Student: A phenylalanine on a loop stands out in this site on the target, the high-affinity zinc uptake system ATP-binding protein from Sulfolobaceae.

The target is: MSLKGTRILKGINLVVENTVALLYGTNGSGKTTLIRAISGLIPYSGSIKINGKEVRSAKNLLEYSTNLPEVYFIGNTVLDTAKIVAELKGGDLREFLELVERFGLESKKVINKPFYKLSTGERSLVTLSLALFAKPRVCTLDEPLENVDPQKREKVIRVIRERVKEGIIVTHDKDLVKVFSGTPVYTMIEGELFEGIKV

The starting binder is: NGYLKEPINNFIDILSLSAEFVPDSPELQSKIESLKAEFQAEADKPEDDQSKDEVKRLAAKARVLSVEIQEEFARQEAQ

A model of the two together, with the target as the first chain:
């Protein structure tokens, strides 16, 4: 019997050096569990190294960022959250607002909302803006194009290409995969990580 | 109105996964089960009675507890 919709990782061995790794897998395979582990939300067995450093040994989250919404329940509104992130990472709040607008949102319509009252599409774009505006060295992105309106997809893909140079992207989106063609690819199956695309 | 249920369920999942890494720590197991119960109690309230501030408080406790769990797991792995 599995835990309630939750996938335990089965000893992960992953090395990412100065590149973006792509991660494939079906829903429930453990992809989000892996991103949670890299983000320091849960422990993991095995070894995950990014640029020679074991992720569990990283004590400074300033260099790592993610679009997982769980890390952004820290302010009363989107704007408050962005201010906190800007202070922690040394970022420019104007760049956050600029990214929100670049993604096709009207910043005035979202910045005063509590984070949890955003629509799923708004949340996806706001969390991505929070992940990217301070130019983090390492990004771990979980399905960054899921719930993005079709007319906004090309803008989002362009920003990801411009800003994400190192880390891990979970995606099944063929256009985003093309942007990172030639990078390492992994597949998650039943909590295990395999090199390459598995059918 | 059920938009707080999603973040609550995500934290319950995180706590349930984390519990599997410290099976031999009764103290941490008790803290995990207590915090999961607090999240569930908030989720069980009528939606008009659910509190954003309470969920933020519980989320902060979950992040602190996650650090405690990871430290205990690392200590066990070093033995």
């Amino acid at each position: 019997m599995s835990l309630k919709g939750t996938r335990i990782l089965k000893g992960i061995n992953l090395v990412v050096e100065n590149t973006v790794a792509l991660l494939y897998g079906t829903n429930g395979s453990g992809k989000t569990t892996l991103i949670r582990a890299i983000s320091g939300l849960i422990p993991y067995s095995g070894s995950i190294k990014i640029n020679g450093k074991e992720v569990r040994s990283a004590k400074n989250l300033l260099e790592y960022s993610t679009n997982l919404p769980e890390v952004y329940f820290i302010g009363n509104t989107v704007l408050d959250t962005a201010k906190i992130v800007a202070e922690l990472k040394g970022g420019d709040l104007r760049e956050f607002l600029e990214l929100v607008e670049r993604f096709g949102l009207e910043s005035k319509k979202v910045i005063n909302k509590p984070f949890y009252k955003l629509s799923t599409g708004e949340r996806s774009l706001v969390t991505l803006s929070l992940a990217l505006f301070a130019k983090p060295r390492v990004c771990t992105l979980d399905e960054p194009l899921e719930n993005v309106d079709p007319q906004k997809r090309e803008k989002v893909i362009r920003v990801i290409r411009e800003r994400v140079k190192e880390g891990i992207i979970v995606t099944h989106d063929k256009d985003l995969v093309k942007v990172f063609s030639g990078t390492p690819v992994y597949t998650m199956i039943e909590g295990e990580l395999f090199e390459g695309i598995k059918v | 109105n059920g938009y707080l249920k999603e973040p609550i369920n995500n934290f319950i999942d995180i706590l349930s996964l984390s519990a599997e890494f410290v099976p031999d720590s009764p103290e941490l197991q008790s803290k995990i089960e207590s915090l999961k119960a607090e999240f569930q109690a908030e989720a069980d309230k009528p939606e008009d009675d659910q509190s954003k501030d309470e969920v933020k408080r519980l989320a902060a406790k979950a992040r602190v507890l996650s650090v405690e769990i990871q430290e205990e797991f690392a200590r066990q792995e070093a033995q």

Tutor: All the structures and binding effects here come from computation rather than measurement. Each design is compared with the template, the best binder so far.

Student: Do you estimate that Glu6Gln, Phe21Tyr and Phe73Met in the binder together strengthen, weaken or preserve binding?

Tutor: They weaken it, by this estimate. Originally, Glu6 pairs with target Arg123 and both binder phenylalanines touch target Tyr44. The variant cannot be placed reliably, so the cause is unclear.

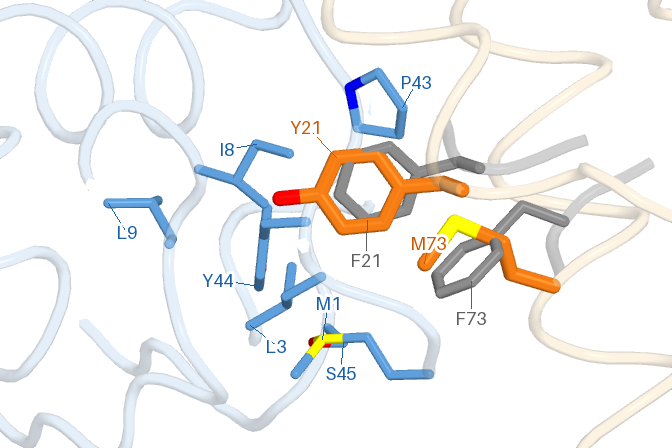
Phe21Tyr and Phe73Met near target Pro43 and Tyr44, with old side chains gray, new ones orange and target residues blue. Only one of the repeated predictions is pictured each time, with dashes for its possible hydrogen bonds; some don't hold up in repeat predictions, and the text doesn't count them.

Student: Suppose someone swaps in Lys52His. Is that an upgrade?

Tutor: Yes, a large predicted upgrade, and it becomes the template. Lysine rests against target Tyr116, whereas histidine meets target Phe73 and Asn76 and hydrogen-bonds to the Gly75 backbone. A polar ring seems to suit this loop.

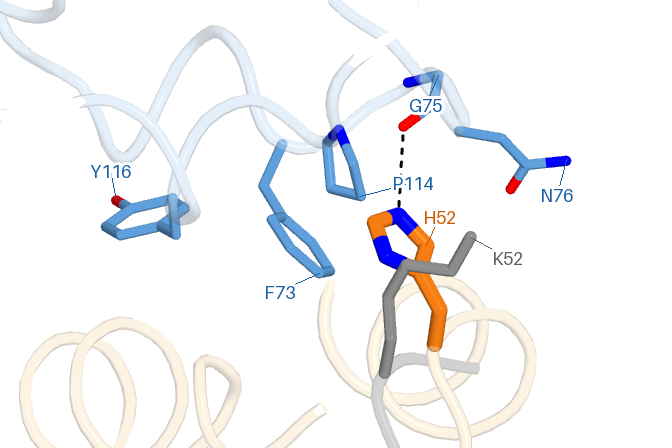
Lys52His near target Phe73, Gly75 and Asn76.

Student: True or false: Ser18Ile would outperform the template.

Tutor: False, it is predicted to underperform. Isoleucine packs against target Ile42 and Pro43, which serine only grazes, but binder Ile14 loses target Leu41 and Ile42. The added bulk may displace its neighbor.

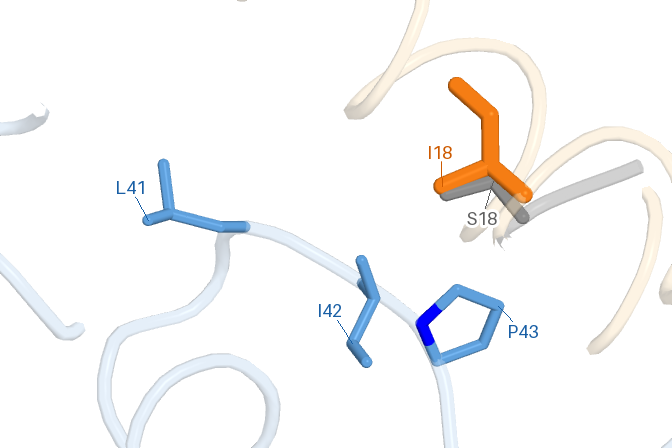
Ser18Ile beside target Leu41, Ile42 and Pro43.

Student: Would Gln70Arg be expected to raise or lower binding?

Tutor: Neither, most likely. Arginine keeps glutamine's hydrogen bond to the target Gly40 backbone and its contact with Pro43, while packing shifts from Ile42 to Gly40.

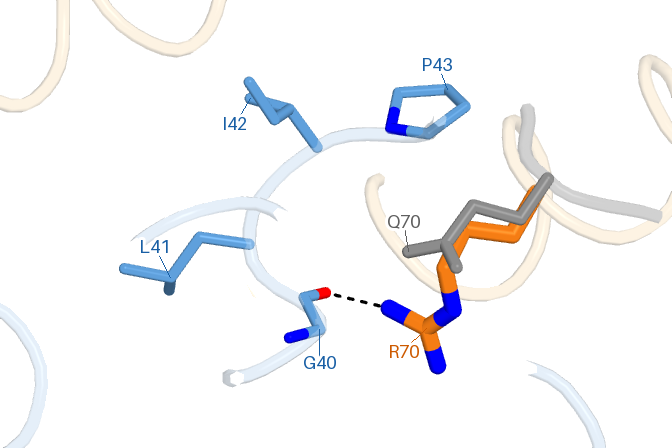
Gln70Arg beside target Gly40 and Pro43.

Student: Is binding better after His52Leu, or not?

Tutor: Not better; it is predicted to be worse. Leucine still touches target Phe73 and Asn76, but its side chain cannot hydrogen-bond to Gly75, suggesting that packing alone falls short.

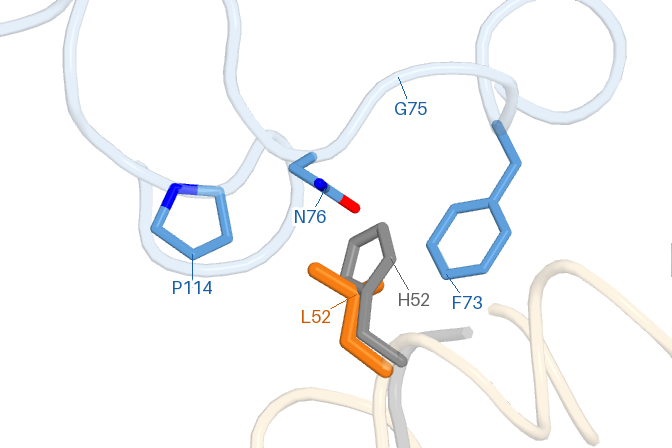
His52Leu near target Phe73, Gly75 and Asn76.

Student: What is your best estimate for Lys56Trp?

Tutor: Weaker predicted binding. Tryptophan stays against target Phe73 and Ile74 but gives up lysine's Gly75 contact and hydrogen bond to Asn76. This loop may prefer a flexible, polar partner here.

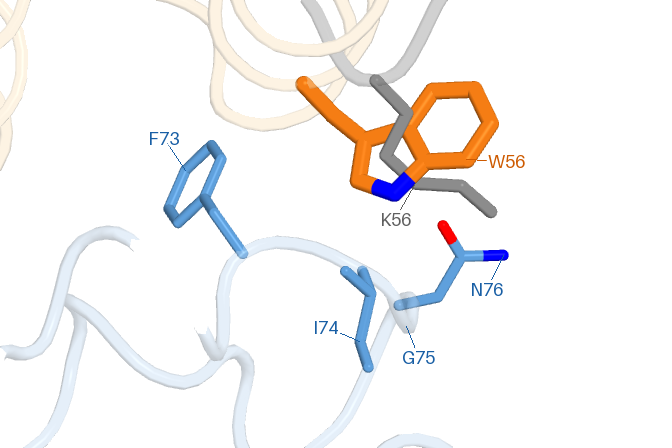
Lys56Trp beside target Phe73, Ile74 and Asn76.

Student: Would swapping in Phe21Trp be an upgrade?

Tutor: No, a predicted downgrade. The larger ring keeps target Pro43 and Tyr44 and adds Ser45, but contacts disappear elsewhere, including binder Leu17's with target Thr6. Accommodating it may shift the binder.

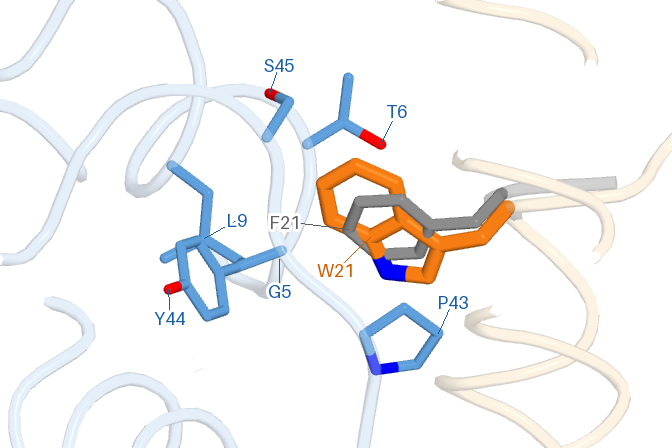
Phe21Trp near target Pro43, Tyr44 and Ser45.

Student: True or false: His52Tyr would beat the template.

Tutor: False, they are predicted to tie. Tyrosine preserves histidine's contacts, including the bond to target Gly75, and also reaches Pro114, Phe115 and Tyr116. Losses along the binder's first helix may offset that gain.

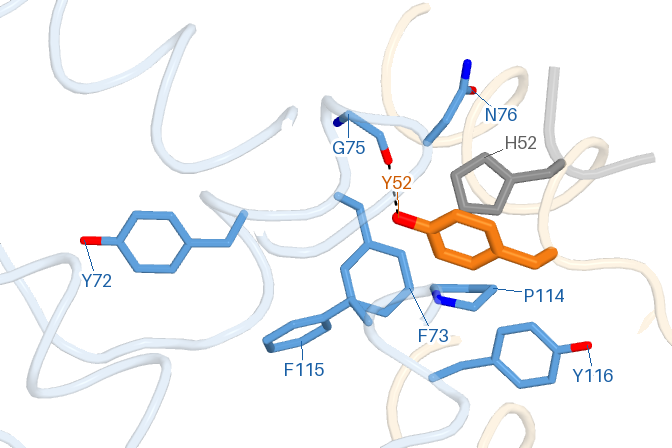
His52Tyr among target Phe73, Gly75 and Tyr116.

Student: Should Glu6Met raise or lower binding?

Tutor: Lower it, by the prediction. Methionine touches target Arg123 but cannot replace glutamate's salt bridge to it, and the Tyr116 contact goes. Binder His52 also loses its bond to target Gly75, so charge may be only part of the reason.

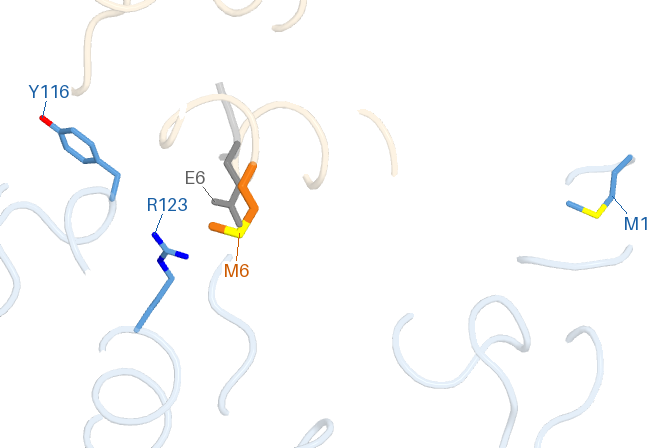
Glu6Met near target Tyr116 and Arg123.

Student: Is binding better after Asp13Glu, Ala59Val and Gln70His together?

Tutor: Better, yes, as modelled, and all three enter the template. Glu13 retains the salt bridge to target Arg36. Val59 packs against target Phe73, which alanine scarcely reaches. His70 bonds to the target backbone at Ile42 instead of Gly40. Their contributions cannot be separated.

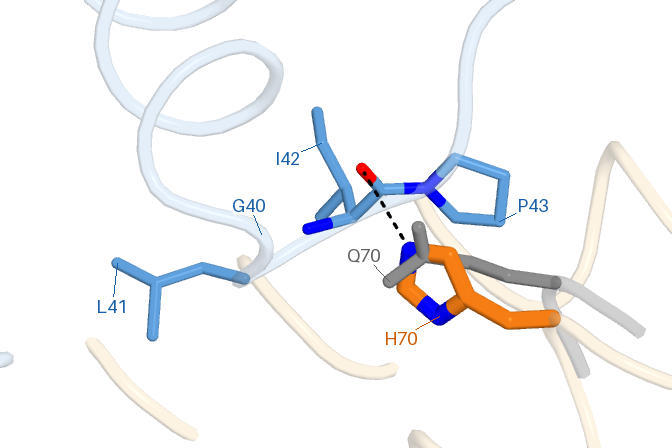
Gln70His beside target Gly40, Ile42 and Pro43.

Student: Does Lys56Gln strengthen, weaken or preserve binding?

Tutor: Preserves it, by this estimate. Lysine's contact with target Phe73 and bond to Asn76 give way to a bond to the Gly75 backbone. Unlike tryptophan, glutamine keeps a polar link to the loop, which may suffice.

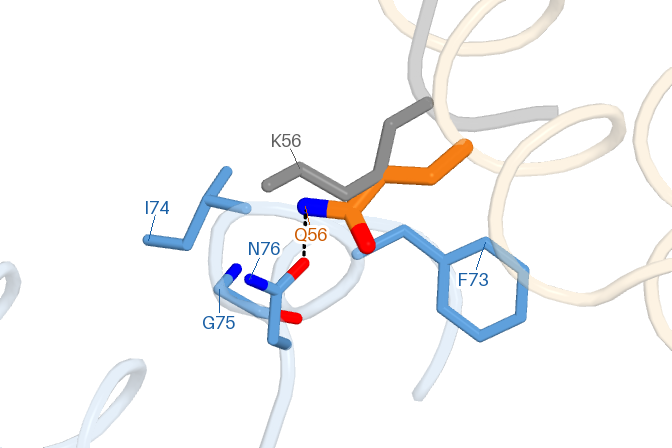
Lys56Gln near target Gly75 and Asn76.

Student: Suppose Arg63Tyr goes in. An upgrade?

Tutor: No, more of a wash in the prediction. Tyrosine keeps arginine's bond to the target Glu70 backbone, loses the one to Val71, and nestles against Leu41, Leu61 and Ile74. The gains and losses apparently balance.

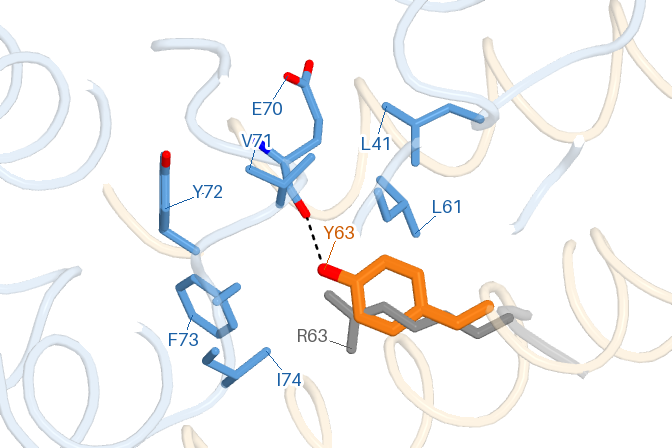
Arg63Tyr among target Leu41, Leu61, Glu70 and Ile74.

Student: True or false: Ile14Phe would outperform the template.

Tutor: False, it is expected to underperform. Both side chains touch target Arg36, Leu41, Ile42 and Glu70, but binder Glu13 switches its salt bridge from target Arg36 to Arg7. The ring may be too bulky to leave its neighbors undisturbed.

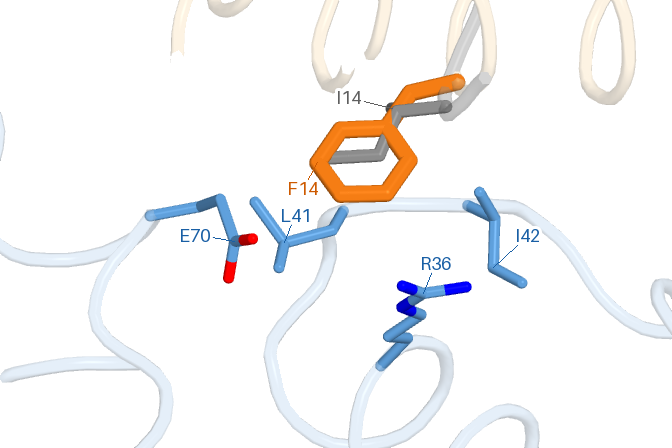
Ile14Phe among target Arg36, Leu41, Ile42 and Glu70.

Student: Would Tyr3Ser, Phe21Ala and His52Asp together raise or lower binding?

Tutor: Lower it, as computed. Ser3 largely gives up tyrosine's packing around target Tyr116, Ala21 loses target Tyr44, and Asp52 leaves the target's Phe73 loop for Tyr116. Removing these rings probably costs packing, though no single substitution can be blamed.

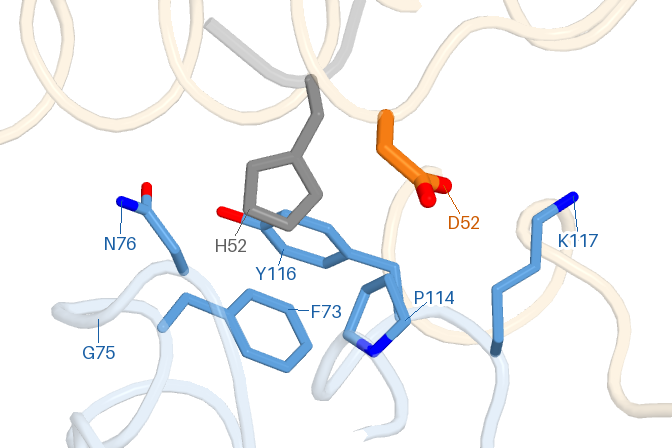
His52Asp near target Phe73, Gly75 and Tyr116.

Student: Is binding better after Ser66Arg?

Tutor: Not better; unchanged, as modelled. Arginine leans on target Leu41, which serine only brushes, but that brings no evident benefit.

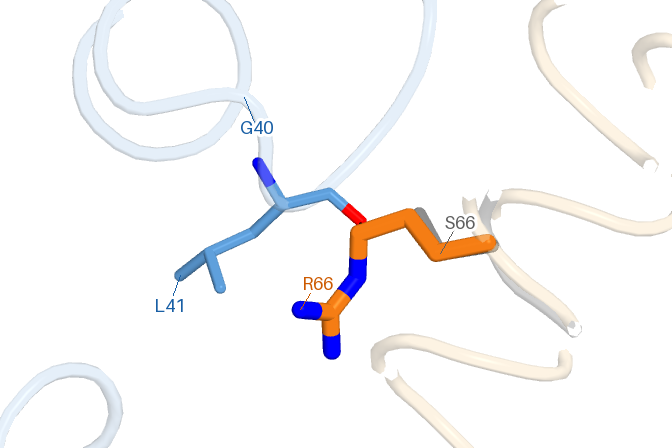
Ser66Arg beside target Gly40 and Leu41.

Student: How do you estimate Pro7Met affects binding?

Tutor: It strengthens it, by this estimate, and joins the template. Proline touches target Phe73 and Tyr116; methionine keeps Phe73 and trades Tyr116 for Pro69 and Glu70. Binder Tyr3 also settles against target Phe73. Longer reach may help, as may removing proline from a helix.

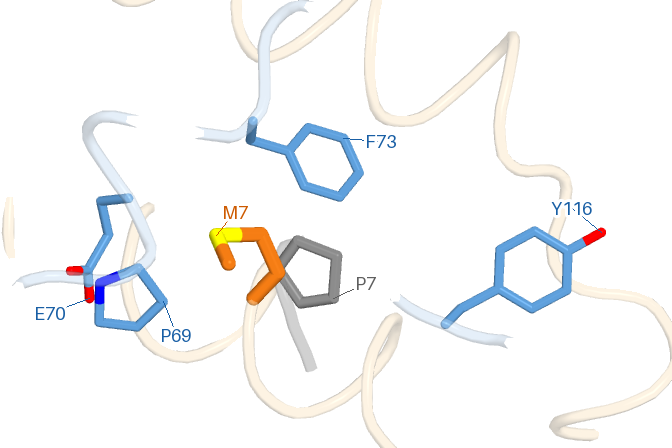
Pro7Met near target Pro69, Glu70 and Phe73.

Student: Would Asn1Ile be an upgrade?

Tutor: No, a predicted wash. Asparagine bonds to the target backbone at Tyr116 and Leu118, while isoleucine finds no lasting partner. Bonds at a potentially mobile chain end may be worth little.

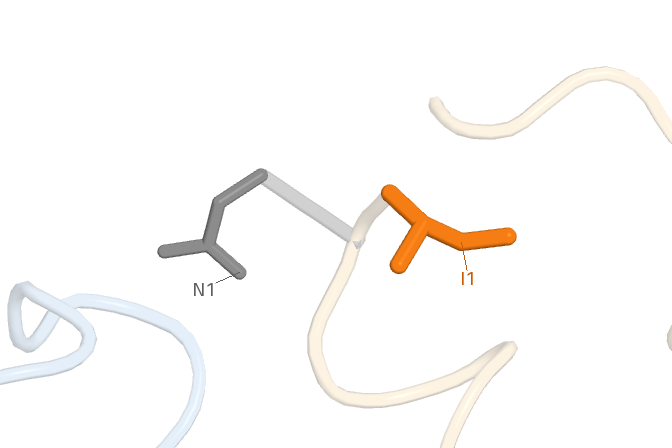
Asn1Ile, with the old binder overlaid on the new pose and no target residue close enough to draw.

Student: True or false: Asn10Pro, Lys56Gln and His70Asn together would beat the template.

Tutor: False, they are predicted to underperform. Pro10 loses asparagine's hydrogen bond to target Glu70, Gln56 bonds to target Gly75 instead of Asn76, and Asn70 loses target Ile42. Lys56Gln alone is neutral on an earlier template, so suspicion falls on the others, especially a proline within a helix, but neither is isolated.

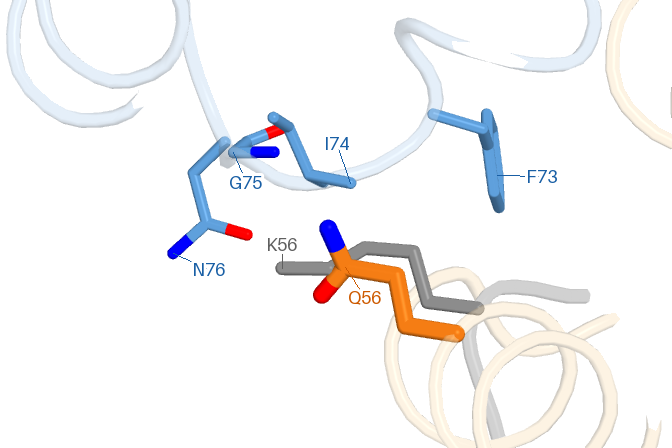
Lys56Gln beside target Phe73, Gly75 and Asn76.

Student: Which design is best overall?

Tutor: The one carrying Pro7Met, Asp13Glu, Lys52His, Ala59Val and Gln70His. It is predicted to bind far better than the start, with a confidently modelled interface.

Its sequence is: NGYLKEMINNFIEILSLSAEFVPDSPELQSKIESLKAEFQAEADKPEDDQSHDEVKRLVAKARVLSVEIHEEFARQEAQ

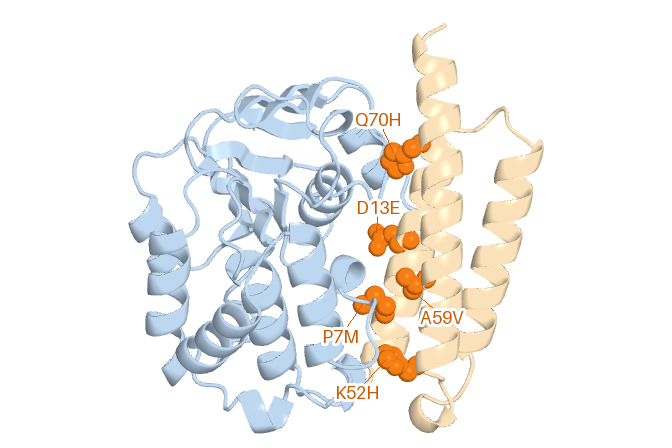
The final complex, with the target pale blue, the binder pale orange and the substituted side chains as orange spheres.

Student: So what does this target want from a binder?

Tutor: The predictions favor surrounding target Phe73 with hydrophobic side chains, here binder Tyr3, Leu4, Met7, Val55 and Val59. Along that loop they favor a polar ring, histidine or tyrosine, at binder position 52, and a flexible hydrogen-bond donor, lysine or glutamine, at 56.

The target stretch from Leu41 to Tyr44 takes nonpolar packing from binder Ile14, Leu17, Phe21 and the binder's own Phe73. Binder Asn10 and Glu13 supply polar links to target Glu70 and Arg36. Glutamate also fares better than methionine at binder position 6, although its salt bridge is not among the final contacts.

The predictions discourage extra bulk at binder positions 14, 18 and 21, leucine at 52 and tryptophan at 56. They favor side chains that fit while preserving their neighbors' hold, since an added contact alone often brings no gain.